# Reshaping a small helical binder for hemerythrin

The binder covered a largely helical surface of a bacterial hemerythrin, where hydrophobic side chains lay among charged and polar ones. It was a 64-residue miniprotein that met this surface with its second and third helices and the loop between them. All structures and binding effects described here were computed, not measured.

Target sequence: MTGIDLMISEHDLIERMLKVMRQASLKLVNSGEINYDDFYAMADFVKVYADEHHHAKEEKILFNRMVEELGETGRVIITHGMLVEHDLGRLHMAELKNALQMHREGTREAVIDVVASAVGYANLLSRHIDKENKMVYTYAQRGLCAQTLAQVDEACEAFEKVQAQKGVQQHYSELVAALEDKYSQ

Starting binder: MTLEELKKMSDDELDAYLDENVFPELEKKVKEEASKIFTEEEVKELIELAQDFKSNYLFYIRNQ

Co-folded model of the target and the binder:
């Protein structure tokens, strides 16, 4: 499995969680009740799996090579596009965590910000993933030389081994499955 | 120009800077460089992606 094929497969797990976030937000809208543990678990998935695991590989391994080797187009797509969208995702998650805290402390209108932040992240990330799968990764696959792609593959494999020793992939795959069972029914 | 310098600009200065120095360069470079790798249709899609970045970028700068 190439490093890019691996990153695409990680998008599938992330998109499953984005659907869960929408479903949990809909249930919140209908019931008026926040399951804090579930929203904190979603935020933890986003921080550790989507950001520290998946986006870190992109930023440190693939995107760095695109910036160095794919001219002004590569530089602008990454620095003004993809990295900005990663940071906007981080902003949505900071807003979600703050809204959850405020609501727990008695600020009732913070429920609006819980829904807005969770759904805002899901919408941003769904469009972001589509851009990466269809355009950004394709540009990298066609534009980077075979030696660079082999180096990306090797670095991704090494990153995966370190994360597997921490149980990251297994833990978050199980979390997504558990929350899917809870919210799809 | 650095992110810290952009953050210090007034709204009018930032809008003018981006319109004059960042986004026209992006479209020009995408047309020149990407046509060597992408089909004409793929280049059009990539240009649309790049143009979507403008509002995200303004929002990002203001929320730093």
């Amino acid at each position: 499995m190439t490093g890019i094929d691996l990153m695409i497969s990680e998008h599938d797990l992330i998109e499953r969680m984005l659907k869960v976030m929408r479903q949990a937000s809909l249930k919140l809208v209908n019931s008026g009740e926040i399951n804090y543990d579930d929203f904190y678990a979603m935020a933890d998935f986003v921080k550790v799996y989507a950001d520290e695991h998946h986006h870190a590989k992109e930023e440190k391994i693939l995107f760095n090579r695109m910036v160095e080797e794919l001219g002004e187009t590569g530089r602008v797509i990454i620095t003004h596009g993809m990295l900005v969208e990663h940071d906007l995702g981080r902003l949505h998650m900071a807003e979600l965590k703050n809204a959850l805290q405020m609501h727990r402390e008695g600020t009732r209108e913070a429920v609006i910000d819980v829904v807005a932040s969770a759904v805002g992240y899901a919408n941003l990330l769904s469009r972001h993933i589509d851009k990466e799968n269809k355009m950004v990764y394709t540009y990298a696959q066609r534009g980077l030389c075979a030696q660079t792609l082999a180096q990306v593959d090797e670095a991704c494999e090494a990153f995966e081994k370190v994360q597997a020793q921490k149980g990251v992939q297994q833990h978050y795959s199980e979390l997504v499955a558990a929350l899917e069972d809870k919210y799809s029914q | 120009m650095t992110l810290e310098e952009l953050k210090k600009m007034s709204d009018d200065e930032l809008d003018a800077y981006l319109d004059e120095n960042v986004f026209p360069e992006l479209e020009k470079k995408v047309k020149e460089e990407a046509s060597k790798i992408f089909t004409e249709e793929e280049v059009k899609e990539l240009i649309e992606l790049a143009q979507d970045f403008k509002s995200n970028y303004l929002f990002y700068i203001r929320n730093q």

At the start, the binder's second helix lay along target G71 to V76, and the turn into its third helix rested on M135, Y139 and R142. The third helix then crossed I77 and H80 toward L88. Below, residues numbered up to 64 belong to the binder, and those from 70 upward to the target. Each step applied several swaps to the reference, meaning the best design up to that point.

Step 1. Following L49I/N56S/F59E, the target was predicted to be bound better than by the starting design. I49 kept the leucine's contacts with target K131 and M135. S56 preserved the hydrogen bond to E85 while giving up V84 and L88, and E59 still met L88 but no longer L91. Binder F53 also gained contacts with E85 and K131, so the trimmed side chains may have let the third helix settle differently. All three swaps entered the reference.

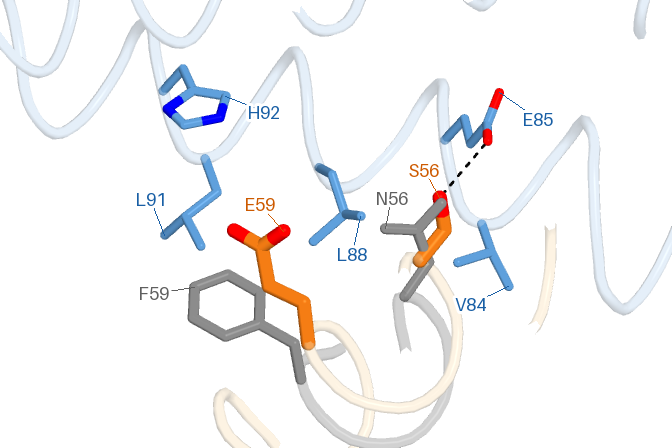
N56S and F59E beside target V84, E85, L88 and L91, with old side chains in gray, new ones in orange and target residues in blue. Throughout, dashed lines are the polar contacts of just the one model drawn; the discussion ignores those that don't recur across predictions.

Step 2. For E42D/E59H, predicted binding worsened. D42 still formed the salt bridge with target R142, and H59 touched L88 as the glutamate had. Aspartate's shorter reach might have strained the bridge, but the contacts did not explain the decline. The reference stayed as it was.

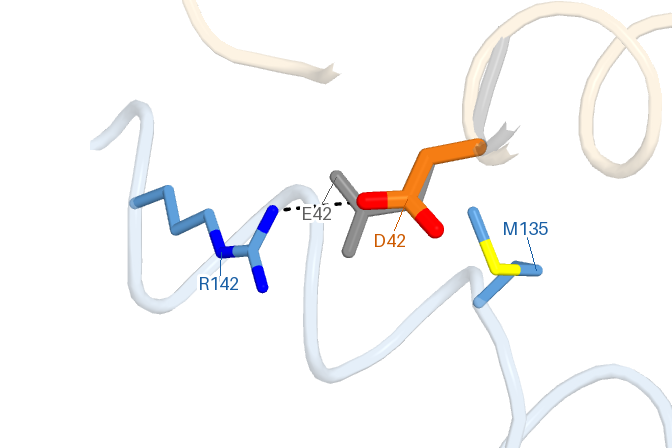
E42D shown with target M135 and R142.

Step 3. The binder bearing E42R/E45M/E59D was predicted to stick to the target worse than the reference. Where E42 had paired with target R142, the arginine put one positive charge beside another. M45 and D59 kept their predecessors' contacts with M135 and L88. Repulsion was the likeliest cause, though it was not tested alone, and the swaps were dropped.

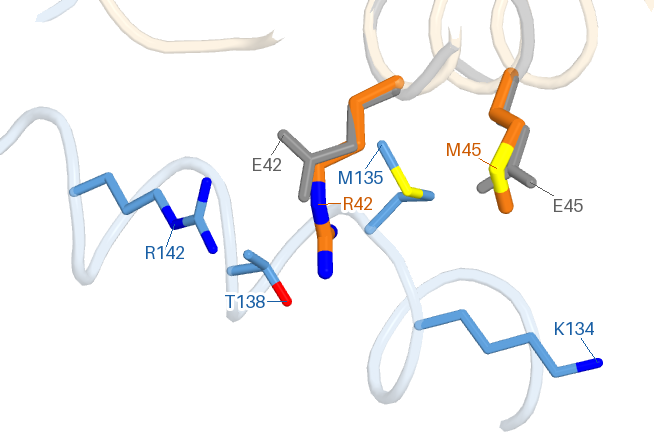
E42R and E45M near target K134, M135, T138 and R142.

Step 4. With V30I/E45L, the binder appeared in the calculations to bind more tightly. I30 stayed against target T73 and L45 against M135, while the backbone of binder I37 gained a hydrogen bond to R142. Leucine was plausibly a better neighbor for methionine's greasy side chain than a charged glutamate, although I30 may have contributed too. Both swaps were carried forward.

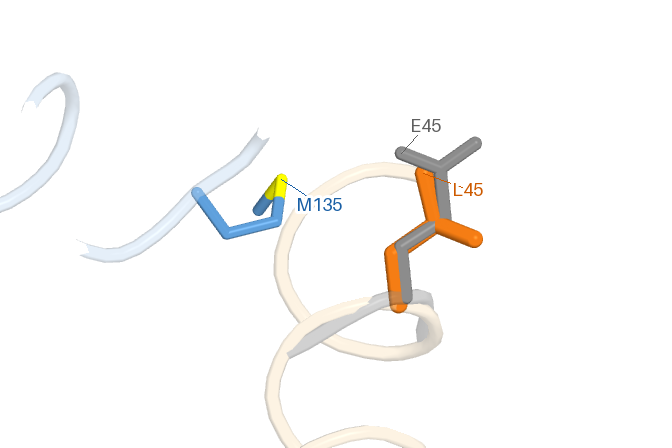
E45L next to target M135.

Step 5. Predicted binding after F38M/L46R was sharply reduced. The complex could not be modelled reliably, so the new contacts were unknown. In the reference, F38 had covered target M135, T138, Y139 and R142, and L46 had nestled against I77, M135 and Y139. Pushing a charge into that hydrophobic cluster would probably be costly, and losing the ring at 38 may have added to the damage. Neither swap was kept.

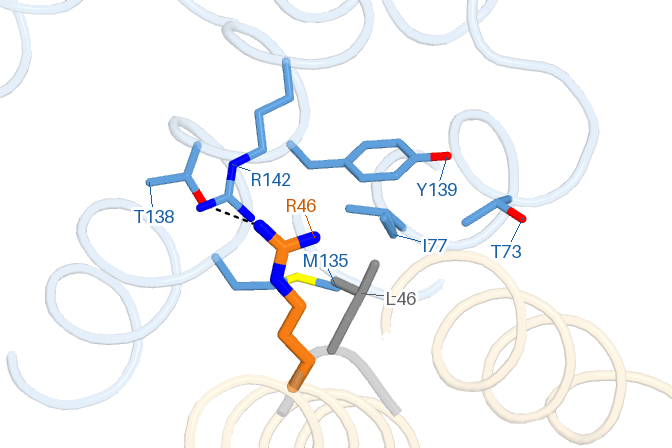
L46R among target T73, I77, M135 and Y139.

Step 6. Our calculations indicated that E33Y/I37H strongly disfavored complex formation. E33 had hydrogen-bonded to the backbone of target E72 and T73 and to the T73 side chain. This is a classic role for a carboxylate at the start of a helix, where backbone NH groups lack partners. Y33 abandoned those bonds and lay against Y139 instead. H37 only grazed R142, losing the isoleucine's contact with Y139 and its backbone hydrogen bond. A new salt bridge from binder K29 to E72 evidently did not compensate, and the reference stood.

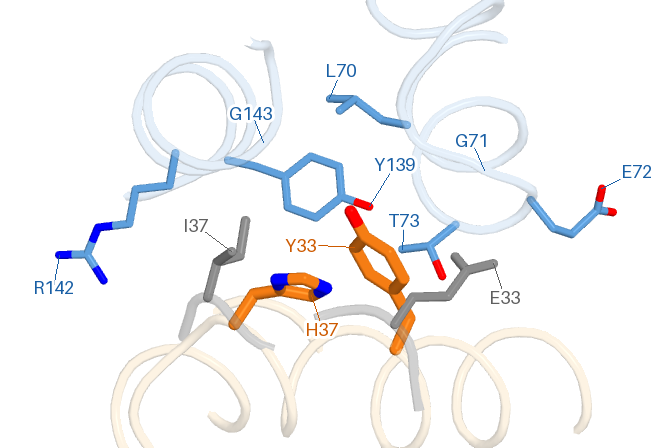
E33Y and I37H with target G71, E72, T73, Y139 and R142.

Step 7. Following L26I/I30V/L45I/D52W, the target was predicted to be bound far worse than by the reference. The three conservative swaps kept their partners, target V76, T73 and M135 respectively. D52 had formed a salt bridge with K131, despite lying near the like-charged E85, whereas W52 merely leaned on the lysine. The missing charge pair was a reasonable suspect, but binder A34 also lost touch with Y139. All four swaps were discarded.

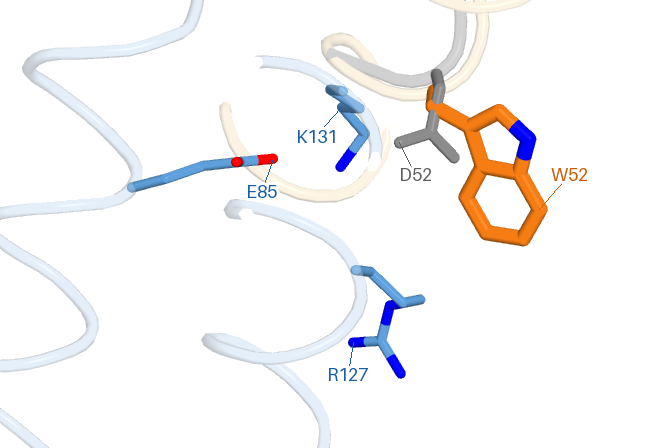
D52W beside target E85, R127 and K131.

Step 8. For I37E/L46W/F53S, predicted binding held at about the reference level. W46 retained the leucine's contacts with target I77, M135 and Y139, reached V136 and hydrogen-bonded to T73. Meanwhile, E37 hardly met R142, and S53 gave up the phenylalanine's broad footprint, only brushing I77, H80 and G81. The second helix traded contacts too, with binder V22 and F23 reaching H80 as L26 left V76. Gains may have offset losses, and position 46 apparently had room for a large uncharged ring. The reference was retained.

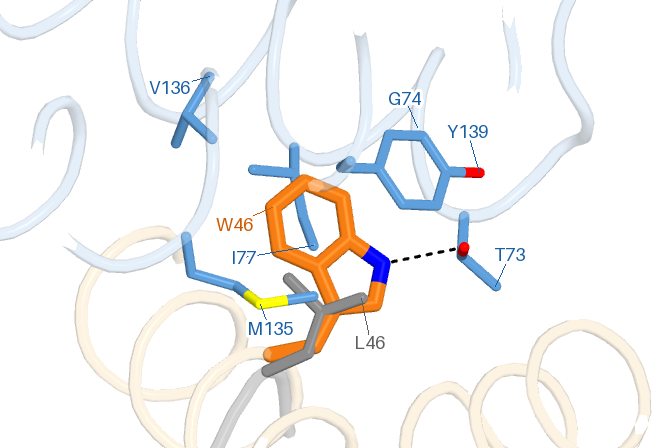
L46W surrounded by target T73, I77, M135, V136 and Y139.

Step 9. The binder bearing E33F/I49M was predicted to stick far worse than the reference. Like the tyrosine before it, F33 turned to target Y139 and left the hydrogen bonds to E72 and T73 unmade. M49 added contacts with I77 and V136, but binder I30, A34 and F38 lost theirs with T73, Y139 and M135, respectively. Two large declines with a ring at 33 suggested that the glutamate was an anchor. The pair was set aside.

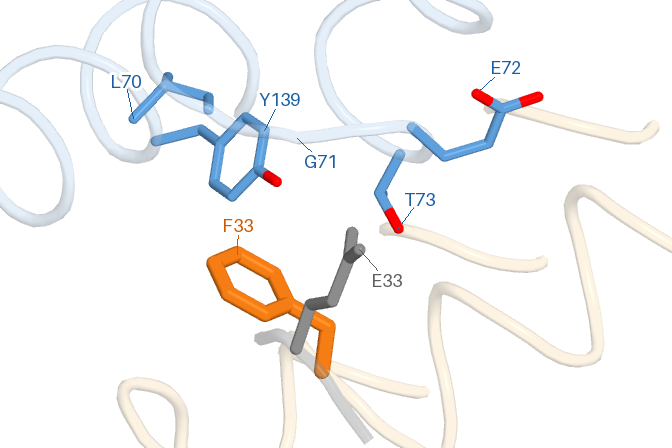
E33F with target G71, E72, T73 and Y139.

Step 10. With F38W/E42D/F53N/Y57H, the binder appeared in the calculations to bind much less tightly. No dependable placement on the target emerged. The swaps had disturbed both the contacts around target R142 and the aromatic side chains over I77 to E85. Since serine at 53 had been tolerated alongside W46, losing that ring was not necessarily the cause. The reference was unchanged.

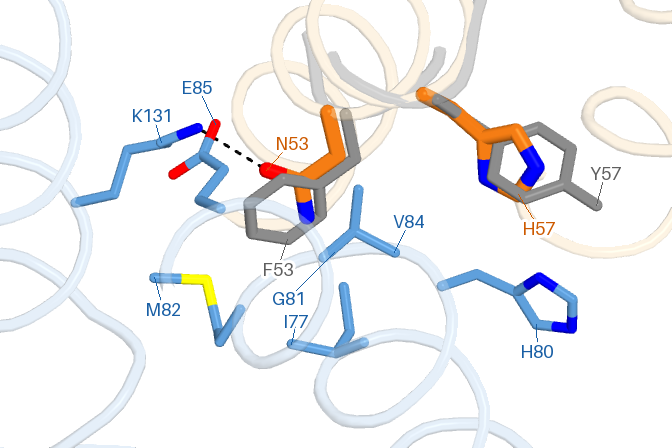
F53N and Y57H near target I77, H80, G81, V84 and E85.

Step 11. Predicted binding after K8A/P24A/F38L/E40D was improved. L38 kept the phenylalanine's contacts with target M135, Y139 and R142 but not T138. The other three positions had no consistent contact with the target before or after. Along the second helix, binder V22 reached H80, L26 reached I77 and K29 gained a backbone hydrogen bond to T73, while L46 drew away from I77 and Y139. Replacing a proline, which disrupts helical hydrogen bonding, may have reseated that helix, though no swap could be credited individually. All four joined the reference.

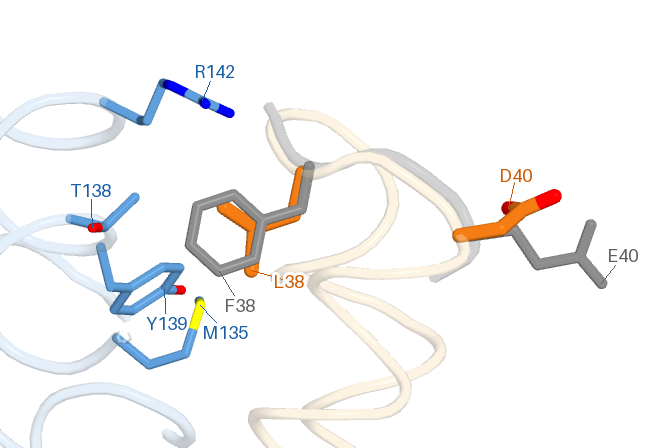
F38L and E40D, shown with target M135, T138, Y139 and R142.

Step 12. Our calculations indicated that L38W/Y57L/E59F/Q64L strongly disfavored complex formation. W38 added target T138 to the leucine's partners, L57 touched H80 as well as V84, and F59 stayed on L88. L64 lost the glutamine's faint contact with L91. However, binder L26 left I77, and K29 lost both E72 and its hydrogen bond to T73. The bulky tryptophan may have displaced the second helix, a reminder that a side chain can touch more and still fit worse. None of these swaps was adopted.

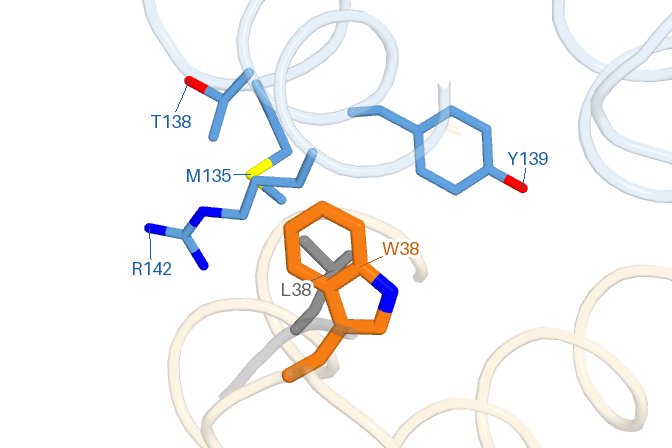
L38W against target M135, T138, Y139 and R142.

Step 13. Following K29F/L38M/E42V/Y57F, the target was predicted to be bound far worse than by the reference. F29 spread across target E72, T73 and V76, and F57 added H80. But M38 exchanged M135 for T138, V42 could not form the salt bridge with R142, and binder I37 lost its backbone hydrogen bond to the same arginine. The extra hydrophobic contact seemingly could not replace those polar links, and the swaps were dropped.

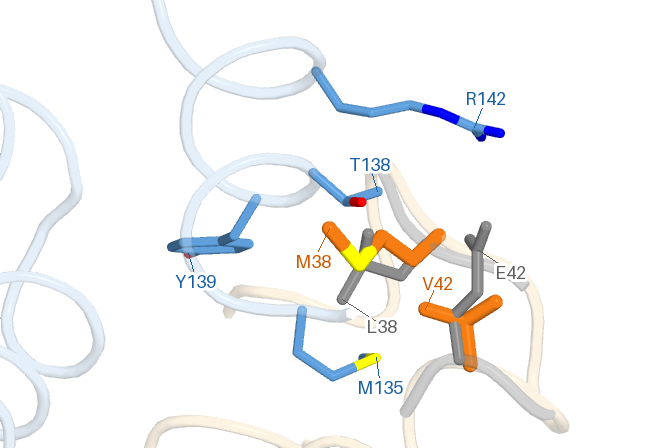
L38M and E42V beside target M135, T138, Y139 and R142.

Step 14. For L38V/S56W, predicted binding worsened greatly. The shorter V38 reached only target Y139, losing M135 and R142. W56 lay across E85, L88 and L124 but forfeited the hydrogen bond to E85 that both asparagine and serine had made. Binder V22, L26 and K29 also lost the contacts gained in step 11, though others formed elsewhere. Either swap could have been responsible, and the reference stood.

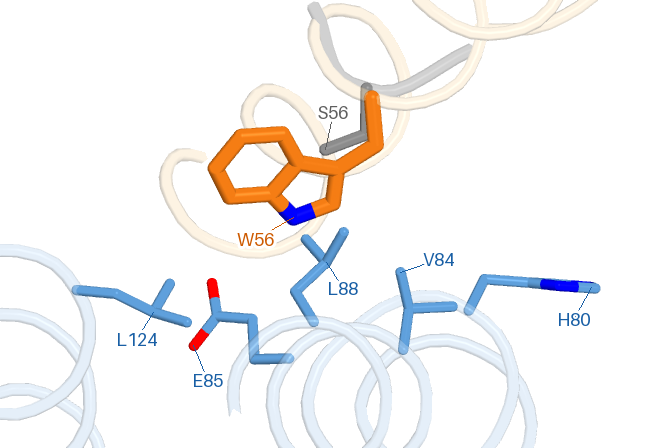
S56W near target V84, E85, L88 and L124, with the old binder laid onto the new pose.

Step 15. The binder bearing I30F/L38M/E42A was predicted to stick far worse than the reference. F30 lay against target T73 and I77 in place of a backbone hydrogen bond to T73, and binder L26 lost I77. M38 no longer touched R142, A42 could not pair with it, and the I37 hydrogen bond vanished again. As in step 13, releasing that arginine was a plausible cause. These swaps were not kept.

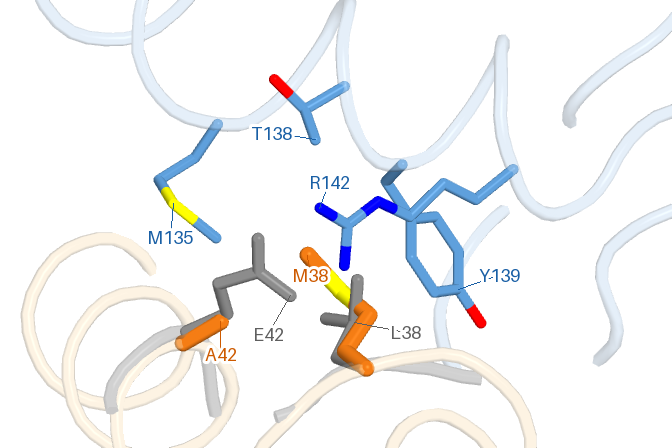
L38M and E42A with target M135, T138, Y139 and R142.

Step 16. With V22I/Q64I, the binder appeared in the calculations to bind more tightly. I22 rested on target H80 as the valine had, and I64, like the glutamine, only skimmed L91. Slightly more hydrophobic surface against the histidine ring may have helped, but the contacts offered no clear explanation. Both swaps were carried forward.

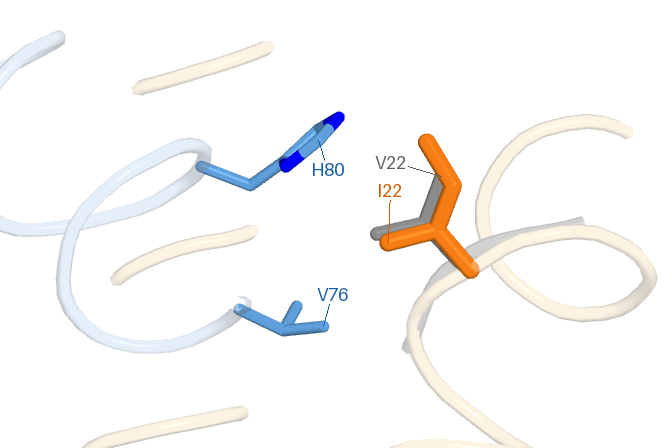
V22I near target V76 and H80.

The best design overall combined the swaps from steps 1, 4, 11 and 16. It was predicted to bind far better than the starting binder, and its interface was modelled with confidence.

Final binder: MTLEELKAMSDDELDAYLDENIFAELEKKIKEEASKILTDEEVKLLIEIAQDFKSSYLEYIRNI

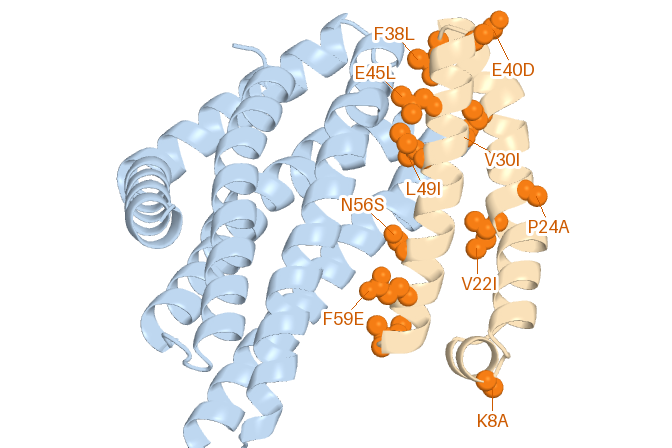
The whole final complex, with the target in pale blue, the binder in pale orange and side chains that differ from the start as orange spheres.

The predictions favored a binder with hydrophobic contacts framed by well-placed polar groups. On the polar side, they favored glutamate at 33 to hydrogen-bond with target E72 and T73, glutamate at 42 to pair with R142, aspartate at 52 for R127 and K131, and a small hydrogen-bonding residue at 56 for E85. For the hydrophobic contacts, they favored leucine or isoleucine at 37, 38, 45, 46 and 49 around target M135 and Y139, and at 22 and 26 against H80, V76 and I77. Binder F53, Y57 and Y60 supplied rings along the stretch from I77 to L91, although 53 could be shrunk with tryptophan at 46 and glutamate at 37.

Because swaps always came in groups, the warnings were inferences. The predictions argued against rings at 33, tryptophan at 52 or 56, arginine at 46, any tested replacement of E42, and methionine, valine or tryptophan at 38. Above all, they disfavored trading a hydrogen bond or salt bridge to this target for extra bulk.